# Mutating a nanobody against a putative Se/S carrier protein

Target, the putative Se/S carrier protein-like domain-containing protein from Oscillospiraceae: MKKTYIAMTSITYAYKAKTLFERNGIHCDVIRTPKNLGSGCGYSVAVRASSEQALALLDKHNIPHKSSYEI

Starting nanobody, numbered sequentially along the chain: QVQLVETGGGLVQAGGSLRLSCAASGNIFSIEAMGWFRQAPGKQRELVAAITSGGRTDYADSVKGRFTISRDNTKGSVYLQMNSLKPEDTAVYYCAAMKALYNNILRFYWGRGTQVTVSS

Backbone model:
Amino acid sequence: MKKTYIAMTSITYAYKAKTLFERNGIHCDVIRTPKNLGSGCGYSVAVRASSEQALALLDKHNIPHKSSYEI
Amino acid sequence: QVQLVETGGGLVQAGGSLRLSCAASGNIFSIEAMGWFRQAPGKQRELVAAITSGGRTDYADSVKGRFTISRDNTKGSVYLQMNSLKPEDTAVYYCAAMKALYNNILRFYWGRGTQVTVSS
């Protein structure tokens, strides 16, 4: 199963993203973005889906986000 | 374990104000953020306001300008000042605390909730 990390603009949007993914049957955790990756106080979501699927859902529902990468 | 207890809910007329308080106890070290969520009957729980340990705040669009979150880091307490209340604000309000676990996953701890009812 592919896994995608998506940096979020706020904790509010991270929680909204988690709710959206889980409503669509996609597992999602809110995580603290590691401090060595930049801003130090950011939040991300870890999503069990491809980046294409995850970003498409966020964009469809107008949830702003930052960078992502797929594992 | 973190225990959260909300107080300050009640019945108020539209246009009125309430102040919610939340006390955290137990293992409160390293709480990253605290906040308020609400849930009306038949609806999903939604974020109302959050405040990080560094003081950054975030609000749902529907409450911006009317609600103010504040935090006392020394007491592990969070407060929600709710002004200009509307019937649409009627819900159970839950205090939440967010702690980072050893794998950076945020674990959410929830209070039992306090009812806020706004009559027209």
């Amino acid at each position: 199963m592919k896994k995608t990390y998506i940096a979020m603009t706020s904790i509010t949007y991270a929680y909204k993203a988690k709710t959206l993914f889980e409503r669509n049957g996609i597992h999602c955790d809110v995580i603290r973005t590691p401090k060595n990756l930049g801003s130090g106080c950011g939040y991300s979501v870890a999503v069990r889906a491809s980046s294409e699927q995850a970003l498409a859902l966020l964009d469809k529902h107008n949830i702003p986000h930052k960078s992502s990468y797929e594992i | 374990q973190v225990q959260l207890v909300e107080t300050g809910g009640g019945l108020v007329q539209a246009g009125g104000s309430l102040r919610l308080s939340c006390a955290a106890s137990g293992n409160i070290f390293s709480i990253e953020a605290m906040g308020w969520f609400r849930q009306a009957p038949g609806k999903q729980r939604e974020l109302v306001a959050a405040i990080t340990s560094g003081g950054r705040t975030d609000y749902a669009d529907s409450v911006k300008g009317r609600f103010t979150i504040s935090r006392d880091n020394t007491k592990g307490s969070v407060y929600l000042q709710m002004n200009s209340l509307k019937p649409e604000d009627t819900a159970v309000y839950y205090c939440a605390a967010m702690k980072a676990l050893y794998n950076n996953i945020l674990r959410f701890y929830w209070g039992r909730g306090t009812q806020v009812t706004v009559s027209s």

All structures and binding outcomes here are computational predictions, not laboratory measurements.

Mutant 1. What does p.Thr52Tyr, in the binder's CDR2, do to the interaction with the target? Prediction: nothing notable. A large aromatic ring replaces a small polar side chain, but neither version can be placed reliably on the target, so there are no contacts to compare. The starting design remains the baseline.

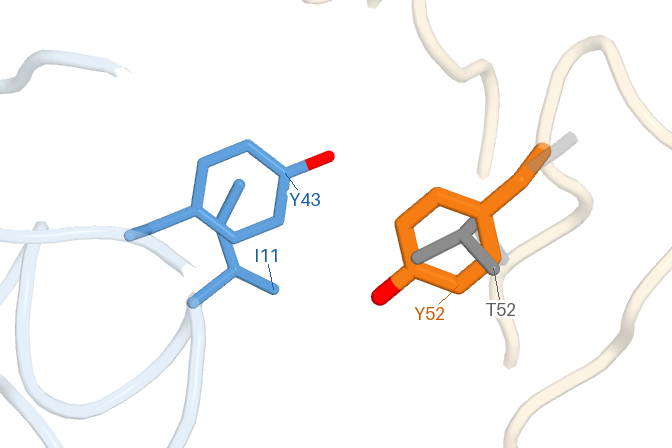
The p.Thr52Tyr site with target Ile11 and Tyr43, showing the old side chain in gray, the new one in orange and target residues in blue. Throughout, dashed lines are the polar contacts of just the one model drawn; only those that persist from model to model count as bonds in the text.

Mutant 2. What happens to binding when CDR2 carries p.Asp58Tyr? Prediction: binding probably deteriorates, and the mutation is dropped. The binder's placement is uncertain with either residue. Losing the negative charge or adding a bulky ring could be responsible.

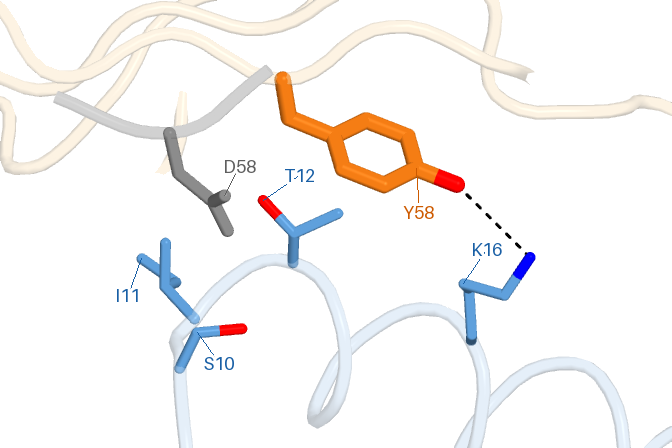
The p.Asp58Tyr site with target Ser10, Ile11, Thr12 and Lys16.

Mutant 3. How would you characterise the impact of p.Glu32Arg, in CDR1, on the bound state? Prediction: the bound state is destabilised, so the binder keeps Glu32. Reversing the charge from negative to positive may be unfavorable, though neither design has a dependable binding geometry to show why.

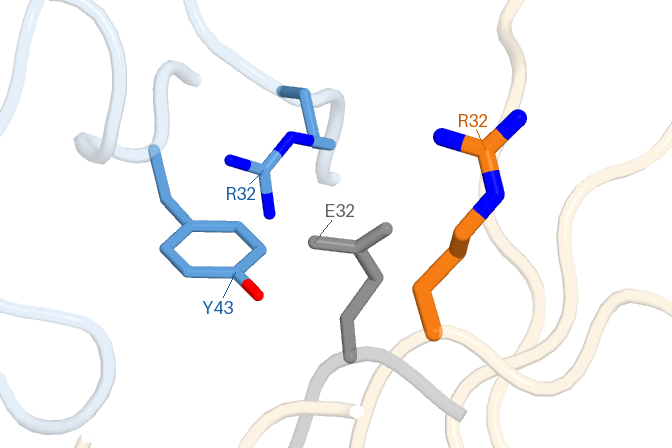
The binder's p.Glu32Arg site with target Arg32 and Tyr43.

Mutant 4. Is the p.Glu32Gln mutant predicted to bind more strongly? Prediction: no, it appears to bind more weakly, and the baseline stands. The complex is still poorly defined. Glutamine keeps roughly the shape of glutamate without its charge, so both replacements suggest that an acid is useful at this CDR1 position.

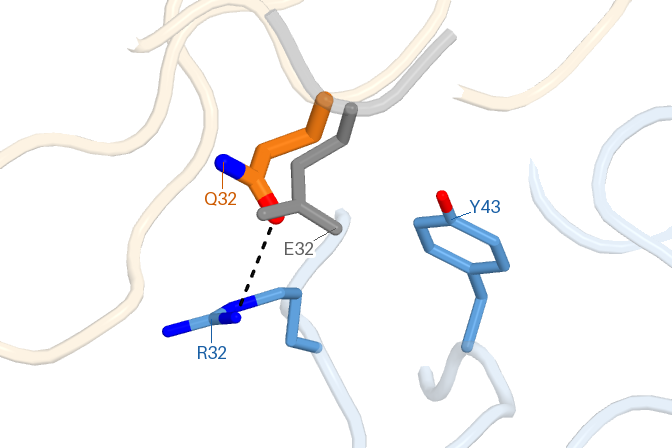
The binder's p.Glu32Gln site with target Arg32 and Tyr43.

Mutant 5. True or false: p.Ala100Pro, in CDR3, makes the nanobody a weaker binder? Prediction: false, it becomes stronger and is the new baseline. The binder now takes a defined position on the target, although Pro100 makes no lasting contact with it. Proline restricts backbone rotation, so it may help by holding CDR3 in a suitable shape.

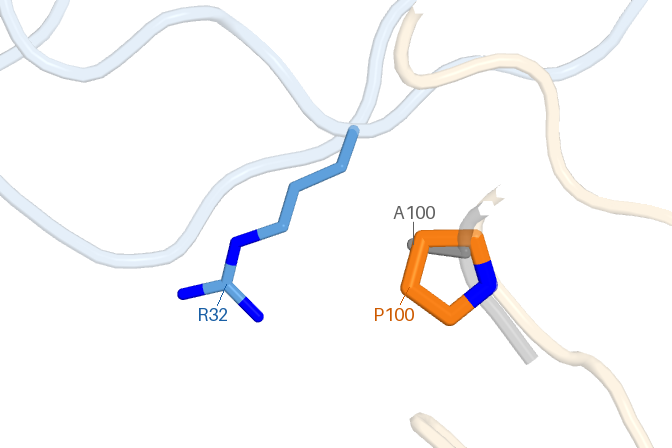
The p.Ala100Pro site with target Arg32.

Mutant 6. What does p.Asp58Lys, in CDR2, do to the interaction? Prediction: it loosens the interaction greatly and is discarded. In the baseline, binder Asp58 hydrogen-bonds to target Ser10 and Thr12 and rests against Thr12. With lysine, the binder no longer settles into a reliable position. A carboxylate readily accepts hydrogen bonds from hydroxyl groups, a role that probably neither lysine nor the earlier tyrosine can fill here.

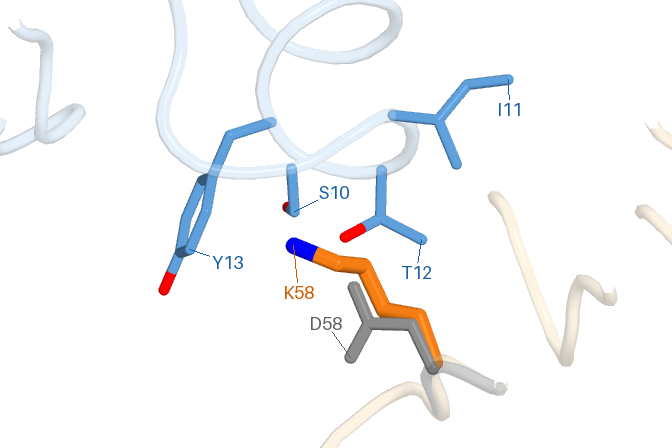
The p.Asp58Lys mutant laid onto the earlier design's pose, with target Ser10, Ile11, Thr12 and Tyr13.

Mutant 7. What happens to binding when CDR1 carries p.Ala33Leu? Prediction: binding probably improves, and the mutation joins Pro100 in the baseline. Binder Ala33 only grazes target Ile11, whereas leucine nestles against both Ile11 and Tyr43. The longer nonpolar side chain seems to cover a hydrophobic patch, shared by a helix and a strand, that a methyl group hardly reaches.

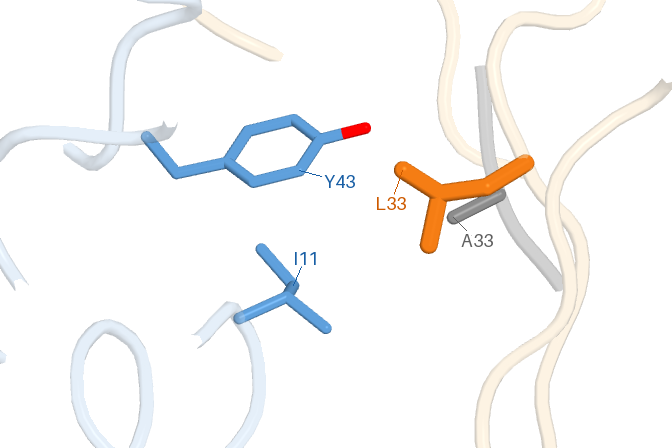
The p.Ala33Leu site with target Ile11 and Tyr43.

Mutant 8. How does p.Leu106Ile, in CDR3, affect the bound state? Prediction: the bound state is strongly destabilised, so Leu106 stays. This leucine lies against target Val30 and Tyr43, and its backbone hydrogen-bonds to that of Val30. With isoleucine, no convincing arrangement of the complex emerges. The two residues are the same size, but isoleucine branches closer to the backbone, which may spoil the close fit against the target strand.

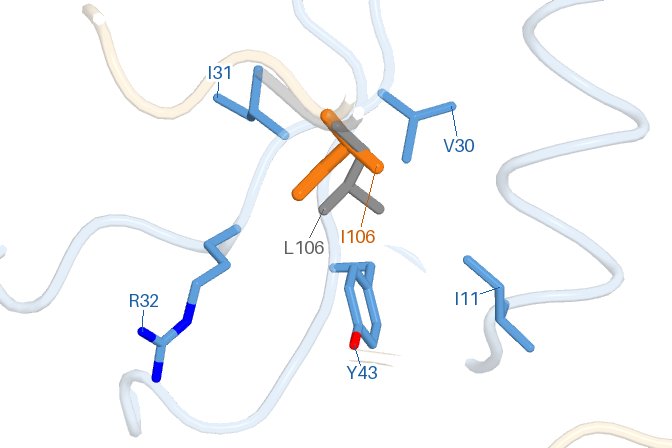
The p.Leu106Ile site with target Ile11, Val30, Ile31, Arg32 and Tyr43.

Mutant 9. Is the CDR1 mutant p.Met34Ile predicted to bind more strongly? Prediction: yes, it appears to bind far more strongly and becomes the baseline. Neither side chain keeps contact with the target. Elsewhere, binder Gln44 gains a hydrogen bond to the backbone of target Thr19, while binder Glu32 loses its salt bridge to target Arg32 and its hydrogen bond to Tyr43. These exchanges do not explain so large a gain. This position usually faces the nanobody's core, so altered internal packing is one possibility.

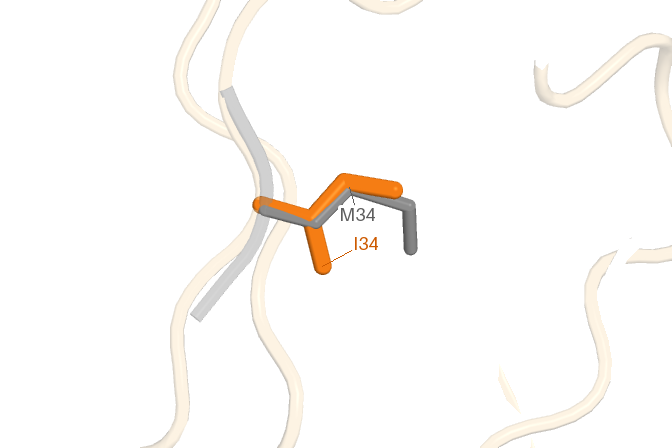
The p.Met34Ile site, with no target residue close enough to draw.

Mutant 10. True or false: p.Ile105Tyr, in CDR3, weakens binding? Prediction: true, binding weakens, and Ile105 is retained. Both side chains lie against target Asp29 and Ile31. However, binder Asn104 loses a hydrogen bond to target Arg32, and binder Leu106 loses its backbone bond to target Val30. The ring may nudge CDR3 away from the strand. Binder Glu32 gains packing and a salt bridge with target Arg32, and binder Asp58 bonds to the backbone of target Ile11, but these apparently do not compensate.

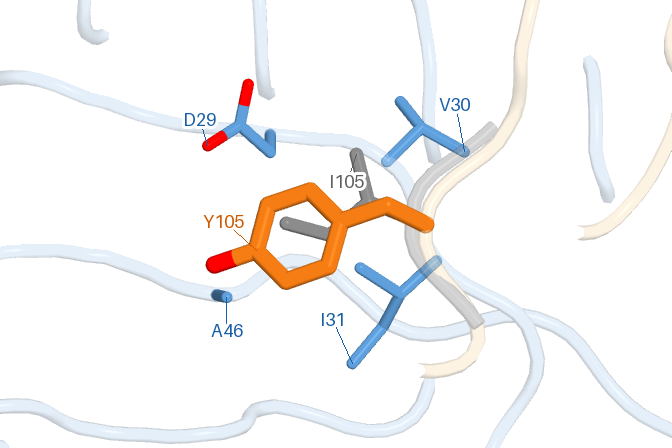
The p.Ile105Tyr site with target Asp29, Val30, Ile31 and Ala46.

Mutant 11. What does p.Glu32Asp, in CDR1, do to the interaction? Prediction: little, as the interaction holds, and the baseline is unchanged. Binder Glu32 has no persistent target contact in this baseline, nor does the shorter aspartate. That fits the idea that charge matters more than reach here, although arginine and glutamine were tried in the starting design.

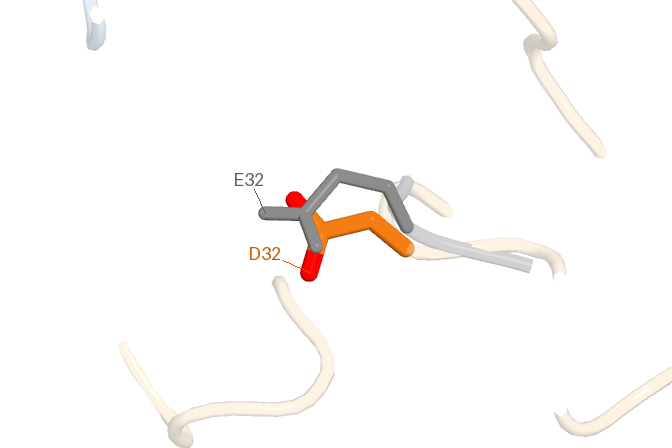
The p.Glu32Asp site, with no target residue near enough to show.

Mutant 12. What happens to binding when CDR2 carries p.Arg56Met? Prediction: binding probably stays level, and the mutation is not kept. Binder Arg56 only brushes Cys41 in a target loop, and methionine makes no regular contact. Neither that touch nor the positive charge seems to contribute much.

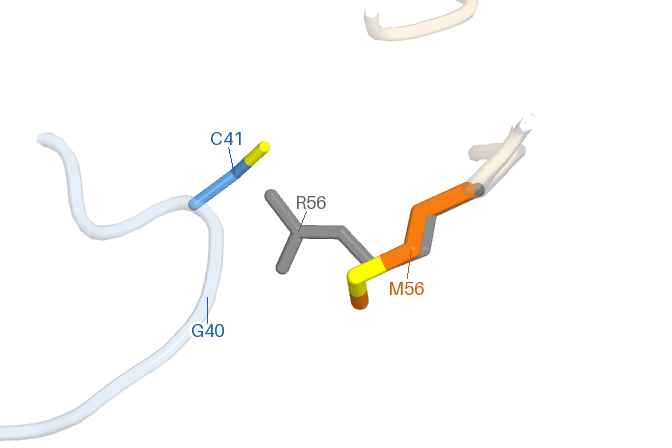
The p.Arg56Met site with target Gly40 and Cys41.

Mutant 13. How would you characterise the impact of p.Arg107Lys, in CDR3, on the bound state? Prediction: the bound state is essentially unaltered, and Arg107 remains. Although next to binder Leu106, neither residue engages the target consistently, so trading one positive side chain for another probably disturbs little.

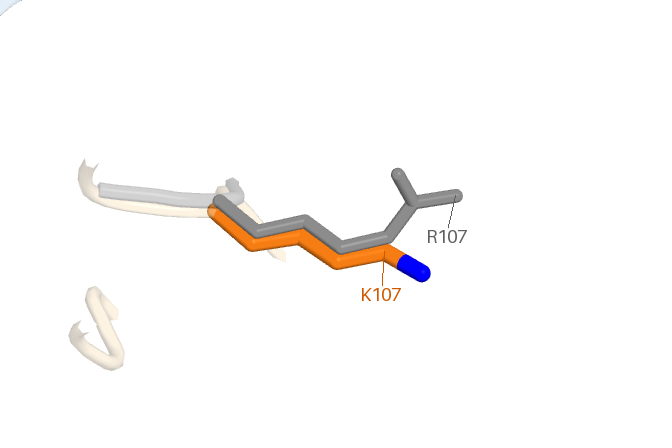
The p.Arg107Lys site, with no target residue within drawing distance.

Mutant 14. Is the CDR3 mutant p.Asn104Gln predicted to bind more strongly? Prediction: no, it appears comparable, so Asn104 stays. Both residues pair backbone to backbone with target Arg32 and make a further hydrogen bond to it. Glutamine gives up the packing against that arginine, while binder Glu32 regains its salt bridge to it. The preserved hydrogen bonds may be why the longer amide is tolerated.

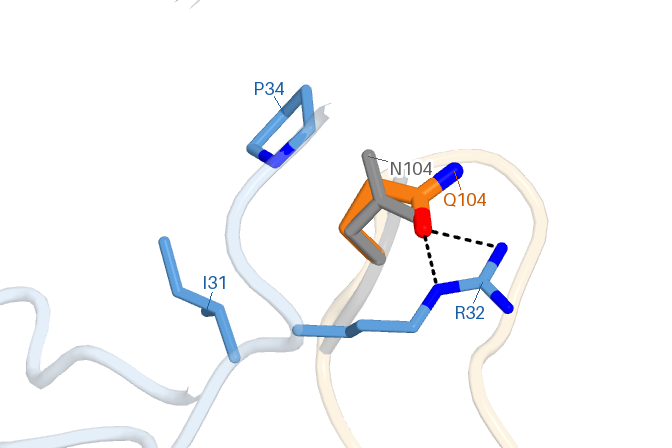
The p.Asn104Gln site with target Ile31, Arg32 and Pro34.

Mutant 15. True or false: p.Pro100Gln, in CDR3, makes the nanobody a weaker binder? Prediction: true, it becomes weaker, and proline is kept. In the current baseline Pro100 leans on target Arg32, as does glutamine in the mutant. Yet hydrogen bonds disappear between binder Asp58 and target Ser10, and between binder Asn104 and target Arg32. Since alanine also fares worse than proline, backbone rigidity is a plausible explanation.

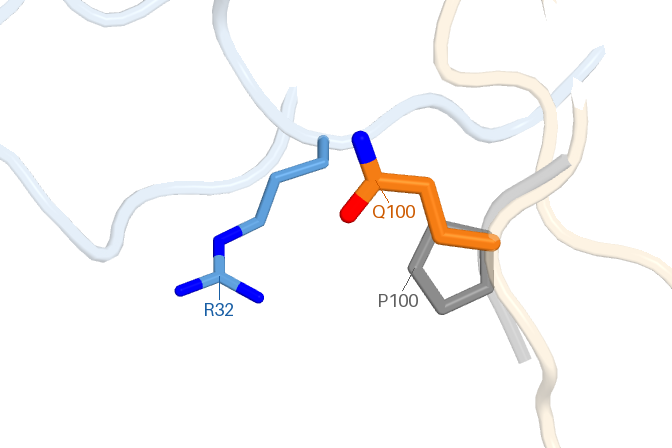
The p.Pro100Gln site with target Arg32.

Mutant 16. What does p.Ile105Met, in CDR3, do to the interaction? Prediction: it loosens the interaction and is set aside. Methionine keeps the contact with target Asp29 but loses Ile31. Binder Asn104 loses a hydrogen bond to target Arg32, and binder Gln44 loses its bond to the target's Thr19 backbone and its packing against Arg23. New contacts from binder Asp58, Tyr59 and Asp61 to target Ile11, Thr12 and Tyr13, respectively, suggest a shift in position. Compact, branched isoleucine may suit the strand better than either methionine or tyrosine.

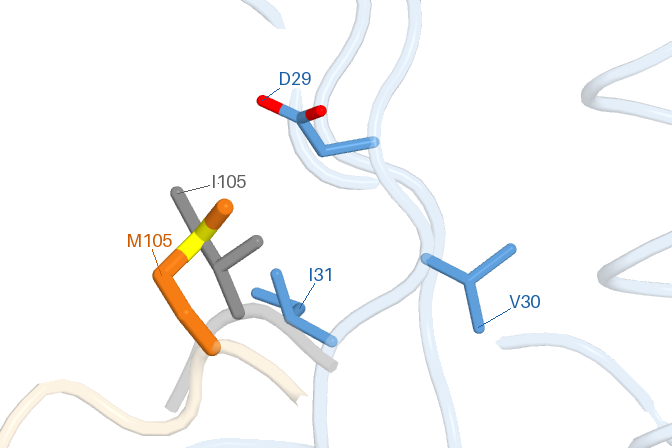
The p.Ile105Met site with target Asp29, Val30 and Ile31.

Mutant 17. What happens to binding when CDR2 carries p.Arg56Gly? Prediction: binding probably stays level, and the baseline stands. Removing the side chain ends the glancing contact with target Cys41. As with methionine, the result suggests that binder Arg56 is dispensable.

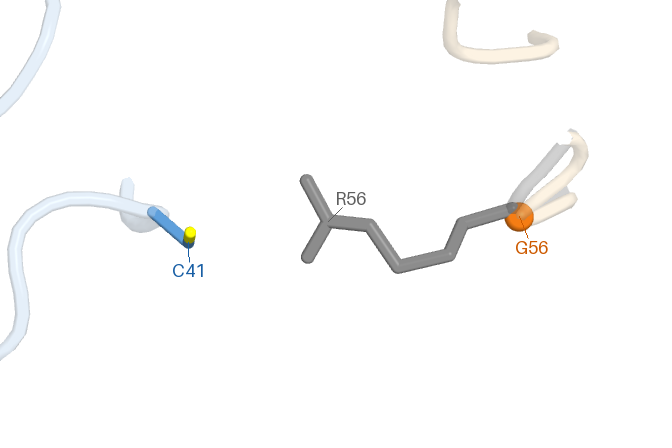
The p.Arg56Gly site with target Cys41.

The best design carries p.Ala33Leu, p.Met34Ile and p.Ala100Pro. It has a confidently modelled interface and is predicted to bind far better than the starting nanobody.

Final sequence: QVQLVETGGGLVQAGGSLRLSCAASGNIFSIELIGWFRQAPGKQRELVAAITSGGRTDYADSVKGRFTISRDNTKGSVYLQMNSLKPEDTAVYYCAAMKPLYNNILRFYWGRGTQVTVSS

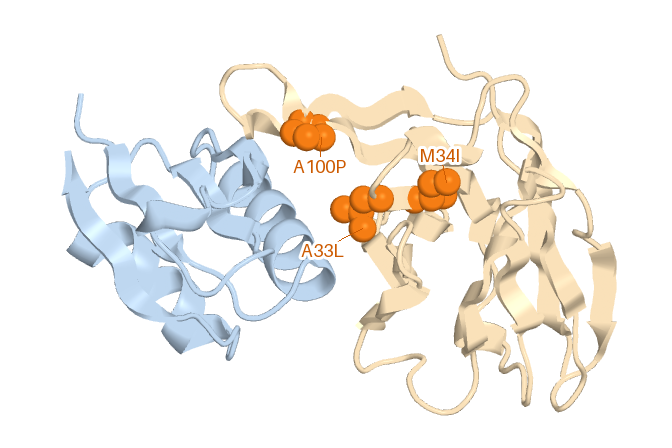
The whole final complex, with the target in pale blue, the binder in pale orange and side chains that differ from the start as orange spheres.

The predictions favor a binder whose CDR3 runs along the target strand from Asp29 to Arg32. Binder positions 104 and 106 supply the backbone hydrogen bonds, with asparagine or glutamine at 104, isoleucine at 105 and leucine at 106. Proline at 100 and isoleucine at 34 are preferred, perhaps for shaping the binder, and leucine at 33 reaches target Ile11 and Tyr43.

Along the target helix, the predictions favor binder Asp58 as a hydrogen-bond partner for target Ser10 and Thr12. In the final model, hydrophobic binder residues Phe37, Leu47 and Phe108 meet target Tyr15, binder Gln44 bonds to target Thr19 and Arg23, and binder Asp61 bonds to target Tyr13, though no mutant tests these positions.

Binder positions 56 and 107 tolerate the replacements tried, without predicted benefit. The predictions argue against removing the acid at binder position 32 or 58, replacing Pro100, putting tyrosine or methionine at 105, and even the seemingly mild exchange of leucine for isoleucine at 106.